Engineer: The target is an ACT domain protein from Eubacteriales: MFIKQLSVFLENKRGRLVEITELIAQAGIDLRAVSLADTSDFGILRVIVDKPDEAEKVLRAAGHTVALTDVIAVGLKDDPGQFSKAIKVLAENNIQVEYMYAFTGNHQGTAYVIMKLDDLDAGIKALNQSGATILTTDDVYNM

The starting nanobody, numbered sequentially along its chain, is: DVQLQASGGGSVQAGGSLRLSCVASQNVNSFQVMGWYRQVPGSQRERVALILGGATLYAGSVEGRFTISRDNAKNSIYLQMNNLKPEDSAVYYCRAFRSNDYWGQGTQVTVSS

Modelled complex:
């Protein structure tokens, strides 16, 4: 099942990242993962939280441009080569990884990675058939 | 690896309309941001309209007159430009972003009074 990433448009202004993270914290919303993508004239803050719909409302009320993006959280055993095996499975099934970033925390020797794929349904199917773990929305939101 | 092909420019009198198209070589819903920029000679390229997931953002000078949209089936984004003014004359570029930044070749829009 897909999880919701907050995608927050950042103009080229100092202090925007602090403002966004403080708004989320003040609302009592927990961060699960964070990544910043930069371009020549704007940034996109990518955030996984426990309450994505509430976080979207909070940020929009403060005047931020934000959308929810579907992504998956993939569990990888902390063994050598597990990450490359997952990437290989996706490549063999003609599935492109658009971007990825680390999930906070570690659960029983498993690292979790947020992935945006060009075809999420096919990606889930391919990864499941290879024995990779894909977190449910319940897993992500109720950590 | 990503190709963006912009089209639909042309000459029109003030008050007229044009619809710009940008066809992507990959699925347009895979990009985190898509949009339109414009540039007149001697000026910096300026942001006109962006689509970020389900959200849109417009430059103040075009808000209410321009509409950005996405058609996943045609792998395209569009810019509907209504009530065109001479100051809208520029080369219009489409842009796509996810991990890398991709630009189309541009299409000329000329609005005569």
């Amino acid at each position: 099942m897909f999880i919701k990433q907050l995608s927050v448009f950042l103009e080229n202004k100092r202090g925007r990242l602090v403002e966004i993270t403080e708004l989320i914290a003040q609302a009592g919303i927990d961060l699960r993962a964070v990544s910043l993508a930069d371009t020549s004239d704007f940034g996109i803050l990518r955030v996984i939280v426990d309450k994505p719909d509430e976080a979207e409302k909070v940020l929009r009320a403060a005047g931020h441009t934000v959308a929810l993006t579907d992504v998956i959280a993939v569990g990888l055993k902390d063994d050598p080569g597990q990450f490359s095996k997952a990437i290989k499975v996706l490549a063999e099934n003609n599935i492109q990884v658009e971007y990825m970033y680390a999930f906070t925390g570690n659960h029983q020797g498993t690292a979790y990675v947020i992935m945006k794929l060009d075809d999420l349904d096919a990606g889930i199917k391919a990864l499941n058939q290879s024995g990779a773990t894909i977190l449910t929305t319940d897993d992500v939101y109720n950590m | 690896d990503v190709q963006l092909q912009a089209s639909g420019g042309g000459s029109v009198q003030a008050g007229g309309s044009l619809r710009l198209s940008c066809v992507a070589s990959q699925n347009v819903n895979s990009f985190q941001v898509m949009g339109w920029y414009r540039q007149v000679p001697g000026s910096q390229r300026e942001r006109v309209a962006l689509i970020l997931g389900g959200a849109t953002l417009y430059a103040g000078s075009v808000e209410g007159r321009f509409t950005i949209s996405r058609d996943n089936a045609k792998n395209s984004i569009y810019l509907q430009m209504n009530n065109l003014k001479p100051e809208d004359s520029a080369v219009y570029y489409c842009r796509a972003f996810r991990s890398n930044d991709y630009w189309g070749q541009g299409t000329q829009v000329t609005v005569s009074s």

Analyst: All structures and binding changes here are computed predictions, not measurements.

Engineer: The first round is Arg98→Lys in the binder's CDR3. The arginine forms a salt bridge with target Glu98 and a backbone hydrogen bond to target Arg46. Would I regret ordering it?

Analyst: Not really; predicted binding is about the same, so the start remains the working design. Lysine loses the hydrogen bond but keeps the bridge, suggesting either positive side chain serves.

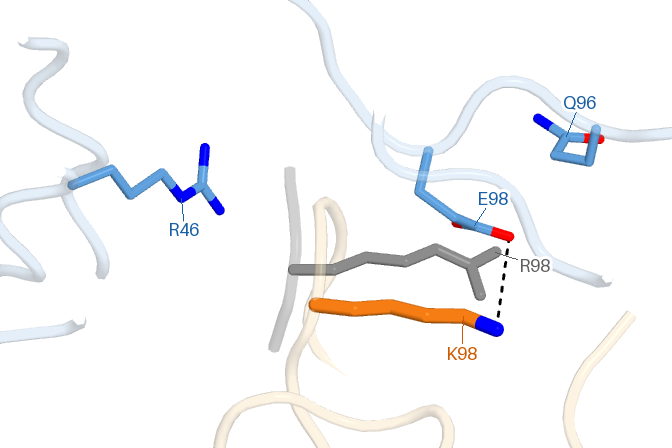
Arg98→Lys near target Arg46 and Glu98, with the old side chain gray, the new one orange and target residues blue. Here and below, any dashes link polar atoms that lie close in one sampled model; some don't hold up in repeat predictions, and the text doesn't count them.

Engineer: CDR2's Leu52 rests against target Ser7, Phe9, Thr65 and Val66, while CDR3's Arg95 pairs with target Asp41 and touches Phe42. Would Leu52→Asp with Arg95→Tyr make the binder better?

Analyst: Probably not; it looks worse in the prediction. Asp52 touches only target Phe9, Tyr95 loses the salt bridge, and the binder shifts, breaking polar links elsewhere. Charge on a greasy surface or the missing bridge could be responsible.

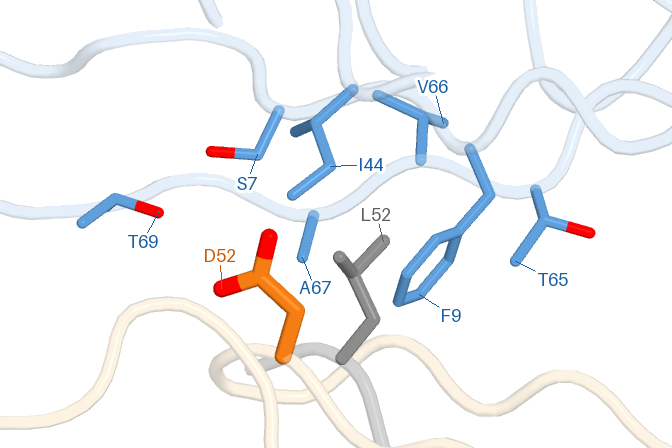
Leu52→Asp beside target Ser7, Phe9, Thr65 and Val66.

Engineer: In CDR2, Leu50 touches target Phe9 and Gly53 grazes Ala67; CDR3's Phe97 meets target Ala37 and Thr39. Does the variant with Leu50→Phe, Gly53→Ala and Phe97→Tyr bind less well than the working design?

Analyst: Yes, less well, as modelled. Phe50 adds target Phe42, Tyr97 trades target Ala37 for Ile44, and binder Arg98 loses its backbone hydrogen bond. The added bulk may disturb the fit, though no single substitution can be blamed.

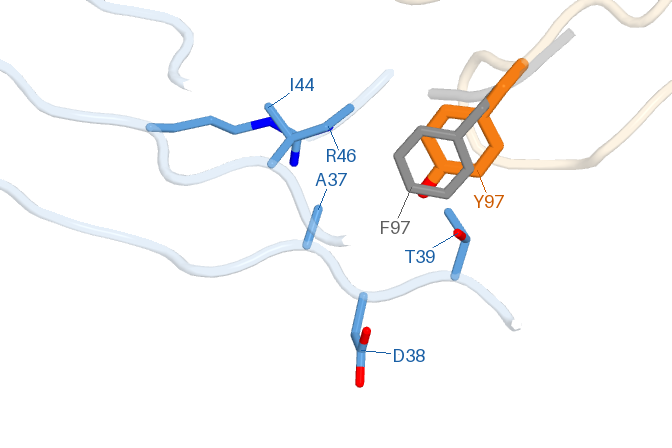
Phe97→Tyr near target Ala37, Thr39 and Ile44.

Engineer: Back to Leu52, against target Ser7, Phe9, Thr65 and Val66. Tell me what Leu52→Pro does to affinity.

Analyst: It leaves predicted affinity roughly unchanged, so leucine stays. Proline keeps only target Phe9 and Thr65, but new packing by binder Gln32, Val33 and Phe97 may compensate.

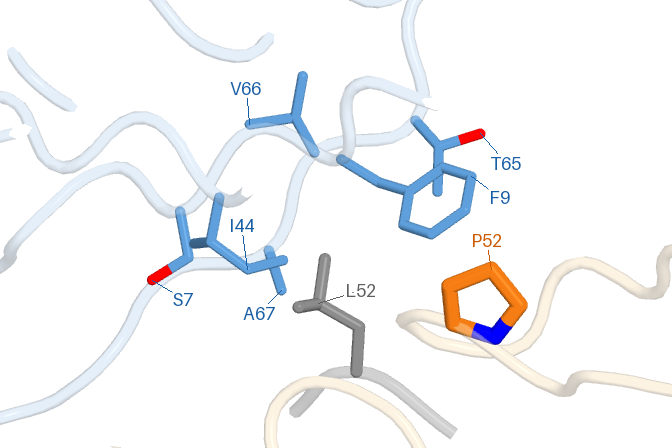
Leu52→Pro beside target Ser7, Phe9 and Thr65.

Engineer: CDR1's Ser30 has no steady partner, CDR2's Leu57 touches target Phe9 and Thr65, and binder Arg95 bridges to target Asp41. True or false: Ser30→Met, Leu57→Val and Arg95→Lys together loosen binding.

Analyst: False; computed binding is roughly equal, and the working design stands. Met30 reaches target Asp118, Val57 keeps both partners, and Lys95 retains the bridge while hydrogen-bonding to target Ser40. Lost contacts, including position 95's with target Phe42, may offset the gains.

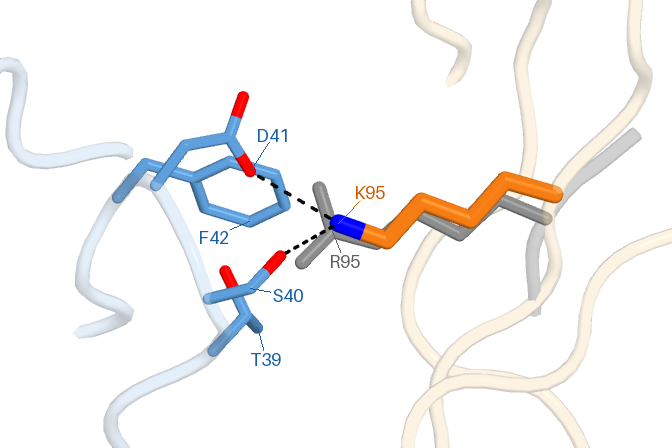
Arg95→Lys near target Ser40, Asp41 and Phe42.

Engineer: Does Leu52→Phe, at that same patch of target Ser7, Phe9, Thr65 and Val66, improve binding, or is it a liability?

Analyst: It improves predicted binding and joins the working design. The ring keeps those partners and adds target Val8, Ile44 and Ala67, while binder Phe97 gains target Phe42 and Ile44. A broad, nonpolar side chain probably covers these strands more fully.

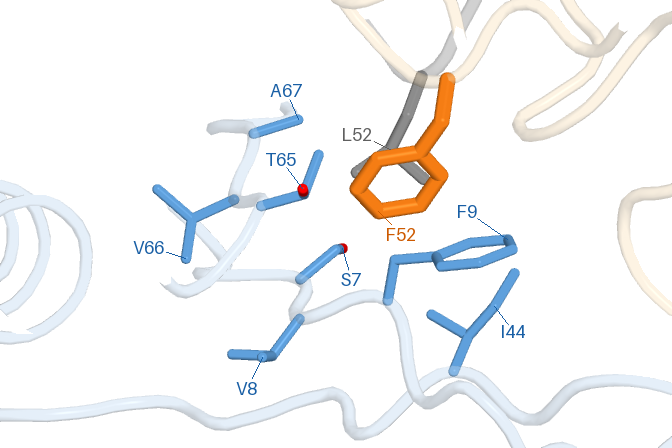
Leu52→Phe among target Ser7, Val8, Phe9, Ile44 and Ala67.

Engineer: Binder Leu57 now touches only target Phe9, and CDR3's Ser99 hydrogen-bonds to target Glu98's backbone. Would I regret ordering Leu57→Lys with Ser99→Gln?

Analyst: No, binding is predicted to improve, and both carry forward. Lys57 lies against target Phe9 and hydrogen-bonds to Thr65, plausibly suiting a long carbon chain with a polar tip. Gln99 exchanges the backbone bond for contact with target Tyr99. Either could supply the gain.

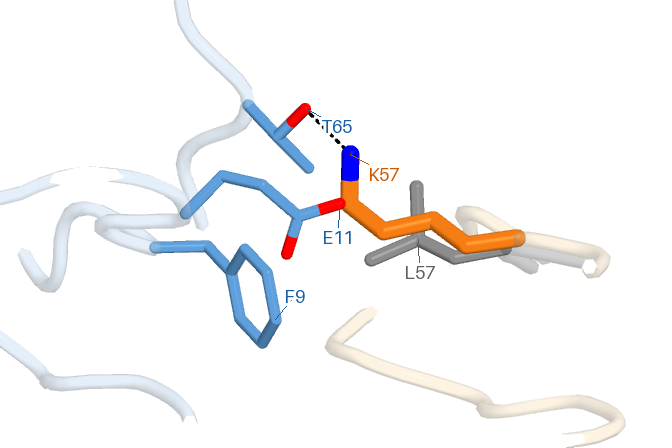
Leu57→Lys near target Phe9, Glu11 and Thr65.

Engineer: In CDR3, Arg95 contacts target Asp41 and Phe42, Arg98 contacts target Arg46 and Glu98, and Asp101 skims target Thr39. Would Arg95→Tyr, Arg98→Lys and Asp101→Leu make the binder better?

Analyst: Probably not; the prediction is far worse. Leu101 reaches target Phe42, but Tyr95 and Lys98 hardly engage the target. Both rounds with Tyr95 lose its position's bridge to target Asp41 and fare worse, making it a suspect, though it is not isolated.

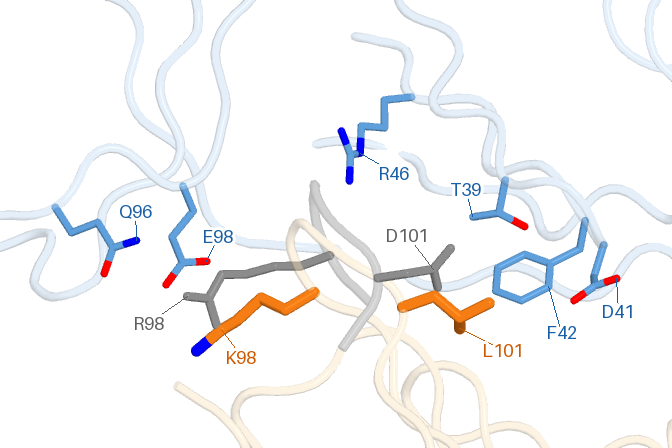
Arg98→Lys and Asp101→Leu with target Thr39, Phe42, Arg46 and Glu98.

Engineer: Binder Phe52 covers the strands around target Phe9, and binder Asp101 still skims target Thr39. Does Phe52→Tyr with Asp101→Thr bind less well than the working design?

Analyst: Yes, it is expected to. Tyr52 hydrogen-bonds to the backbone of target Ser7, Val8 and Phe9 but loses Val66 and Ala67, while binder Thr101 remains peripheral. Those bonds may not repay the cost of stripping water from the hydroxyl.

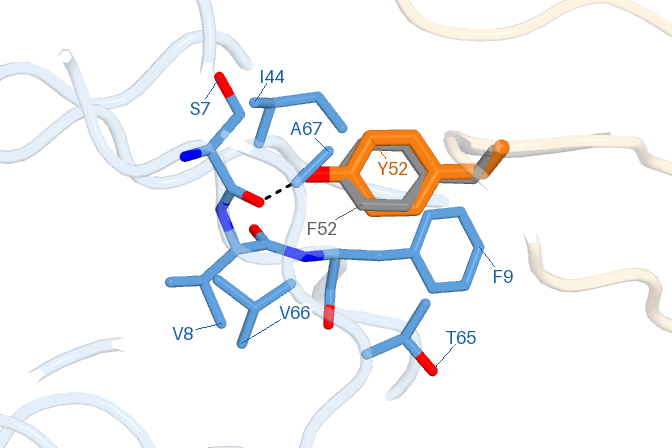
Phe52→Tyr beside target Ser7, Val8 and Phe9.

Engineer: CDR2's Gly53 and Ala55 just brush target Ala67 and Thr65, respectively, and binder Arg98 contacts target Arg46 and Glu98. Tell me what Gly53→Leu, Ala55→Asp and Arg98→Thr do to affinity.

Analyst: They raise predicted affinity, and all enter the working design. Leu53 settles on target Ala67, and Asp55 on target Thr65. Thr98 keeps the backbone bond to target Arg46 and meets Tyr99. Fuller CDR2 packing may help, although binder Phe52 gives up target Val66 and Ala67.

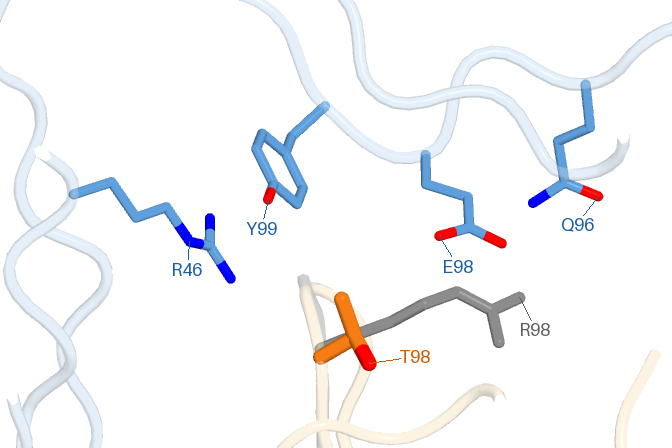
Arg98→Thr near target Arg46, Glu98 and Tyr99.

Engineer: Binder Phe52 now touches target Ser7, Val8, Phe9, Ile44 and Thr65; binder Phe97 covers target Ala37, Thr39, Phe42 and Ile44; binder Gln99 hydrogen-bonds to target Arg46 and touches Tyr99. Do Phe52→Tyr, Phe97→Trp and Gln99→His improve binding, or are they a liability?

Analyst: Together they're a predicted liability. Trp97 and His99 preserve their contacts, but Tyr52 holds only target Phe9 and Thr65. That again hints at an unwelcome hydroxyl, without clearing the other substitutions.

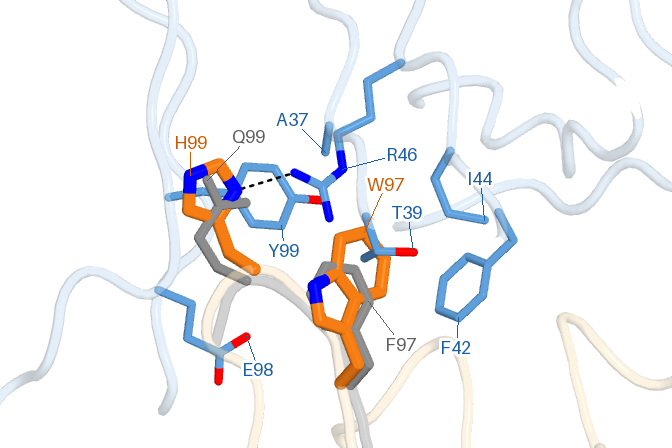
Phe97→Trp and Gln99→His with target Ala37, Phe42, Arg46 and Tyr99.

Engineer: CDR1's Gln32 hydrogen-bonds to target Ser7 and Arg46 and leans on Ile44. Is Gln32→Phe something I'd regret ordering?

Analyst: Probably; modelled binding gets worse. The ring touches target Ser7, Ile44, Thr69 and Tyr99 but makes neither hydrogen bond. Extra packing apparently cannot replace a polar partner here.

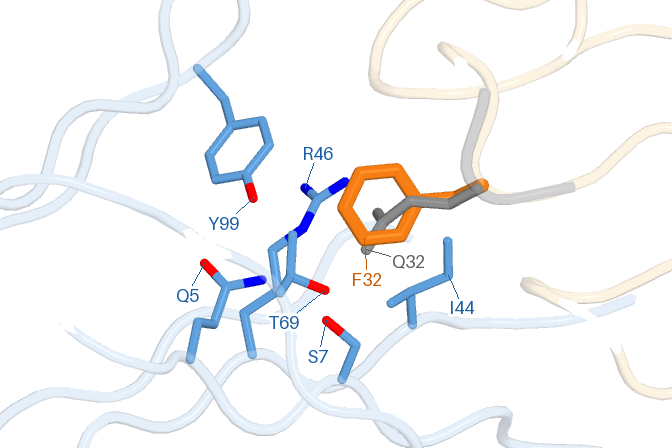
Gln32→Phe near target Ser7, Ile44, Arg46 and Tyr99.

Engineer: Would Gln99→Gly, removing the side chain that meets target Arg46 and Tyr99, make the binder better?

Analyst: Probably not; computed binding looks worse. Glycine loses both contacts and merely grazes target Glu98. Glutamine's contacts likely matter, and glycine may also loosen the loop.

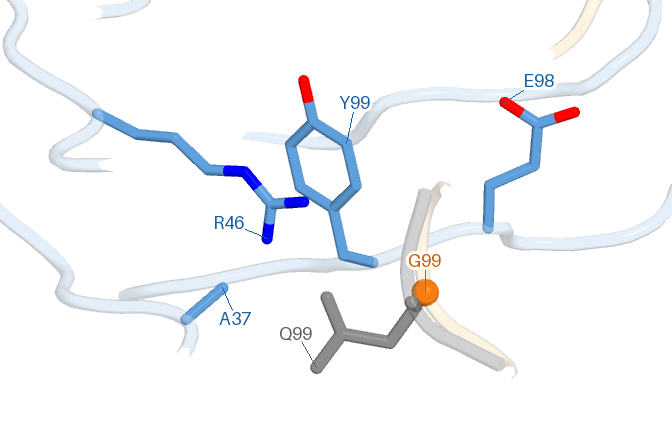
Gln99→Gly near target Arg46, Glu98 and Tyr99.

Engineer: Take binder Phe97, on target Ala37, Thr39, Phe42 and Ile44, and binder Gln99, on target Arg46 and Tyr99. Does Phe97→Trp with Gln99→Tyr bind less well than the working design?

Analyst: Yes, far less well, by the prediction. Trp97 keeps the same partners, but the new tyrosine abandons target Arg46 and Tyr99 for Glu98. That loss is a plausible cause, though tryptophan's bulk may contribute.

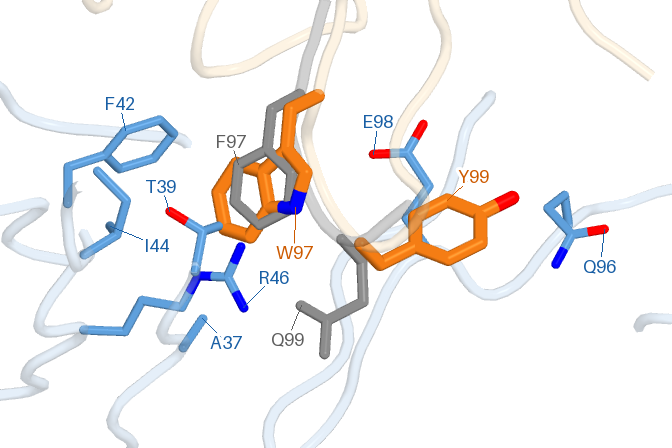
Phe97→Trp and Gln99→Tyr with target Phe42, Ile44, Arg46 and Glu98.

Engineer: In CDR1, Val28 makes no stable target contact, while Gln32 bonds to target Ser7 and Arg46. True or false: Val28→Ile with Gln32→Asp binds less tightly than the working design.

Analyst: False; it is predicted to bind more tightly, and both are kept. Asp32 gives up target Ser7, stays against Ile44 and forms a salt bridge with Arg46. Binder Ile28 still lacks a steady contact, so charge pairing is the likelier explanation, though the substitutions are not separated.

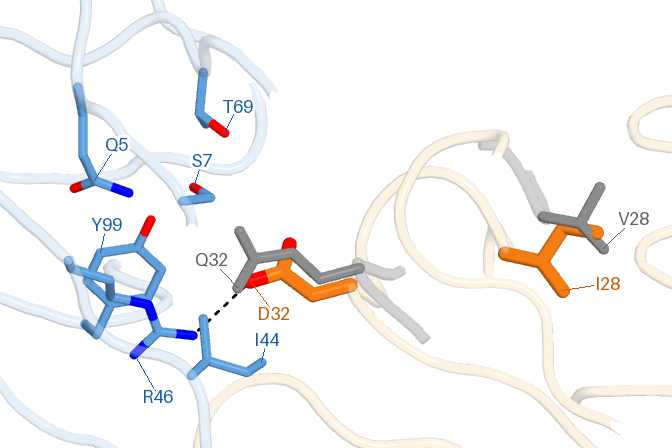
Gln32→Asp and Val28→Ile, shown with target Ser7, Ile44 and Arg46.

Engineer: Which design is best overall?

Analyst: This working design, predicted to bind far better than the start, with a confidently modelled interface. It carries Val28→Ile, Gln32→Asp, Leu52→Phe, Gly53→Leu, Ala55→Asp, Leu57→Lys, Arg98→Thr and Ser99→Gln: DVQLQASGGGSVQAGGSLRLSCVASQNINSFDVMGWYRQVPGSQRERVALIFLGDTKYAGSVEGRFTISRDNAKNSIYLQMNNLKPEDSAVYYCRAFTQNDYWGQGTQVTVSS

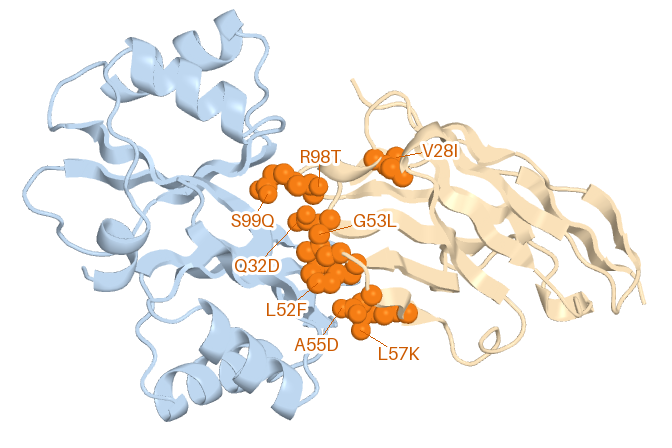
The final complex, with the target pale blue, the binder pale orange and side chains that differ from the start as orange spheres.

Engineer: What does this target want from a binder?

Analyst: The predictions favor nonpolar rings flanked by matched charges. Phenylalanines at binder positions 52 and 97 cover the surface around target Phe9, Phe42 and Ile44. Target Asp41 takes positive partners: framework Arg47, and arginine or apparently lysine at 95. Target Arg46 is best served by aspartate at 32, glutamine at 99 and the backbone of 98, which needs no positive charge. Binder Leu53, Asp55 and Lys57 extend contact over target Thr65 and Ala67, though their support comes only from combined substitutions.

The predictions disfavor phenylalanine at 32 and glycine at 99. Less certainly, because other substitutions accompany them, they also disfavor aspartate or tyrosine at 52, tyrosine at 95, larger side chains at 97 and aromatic ones at 99.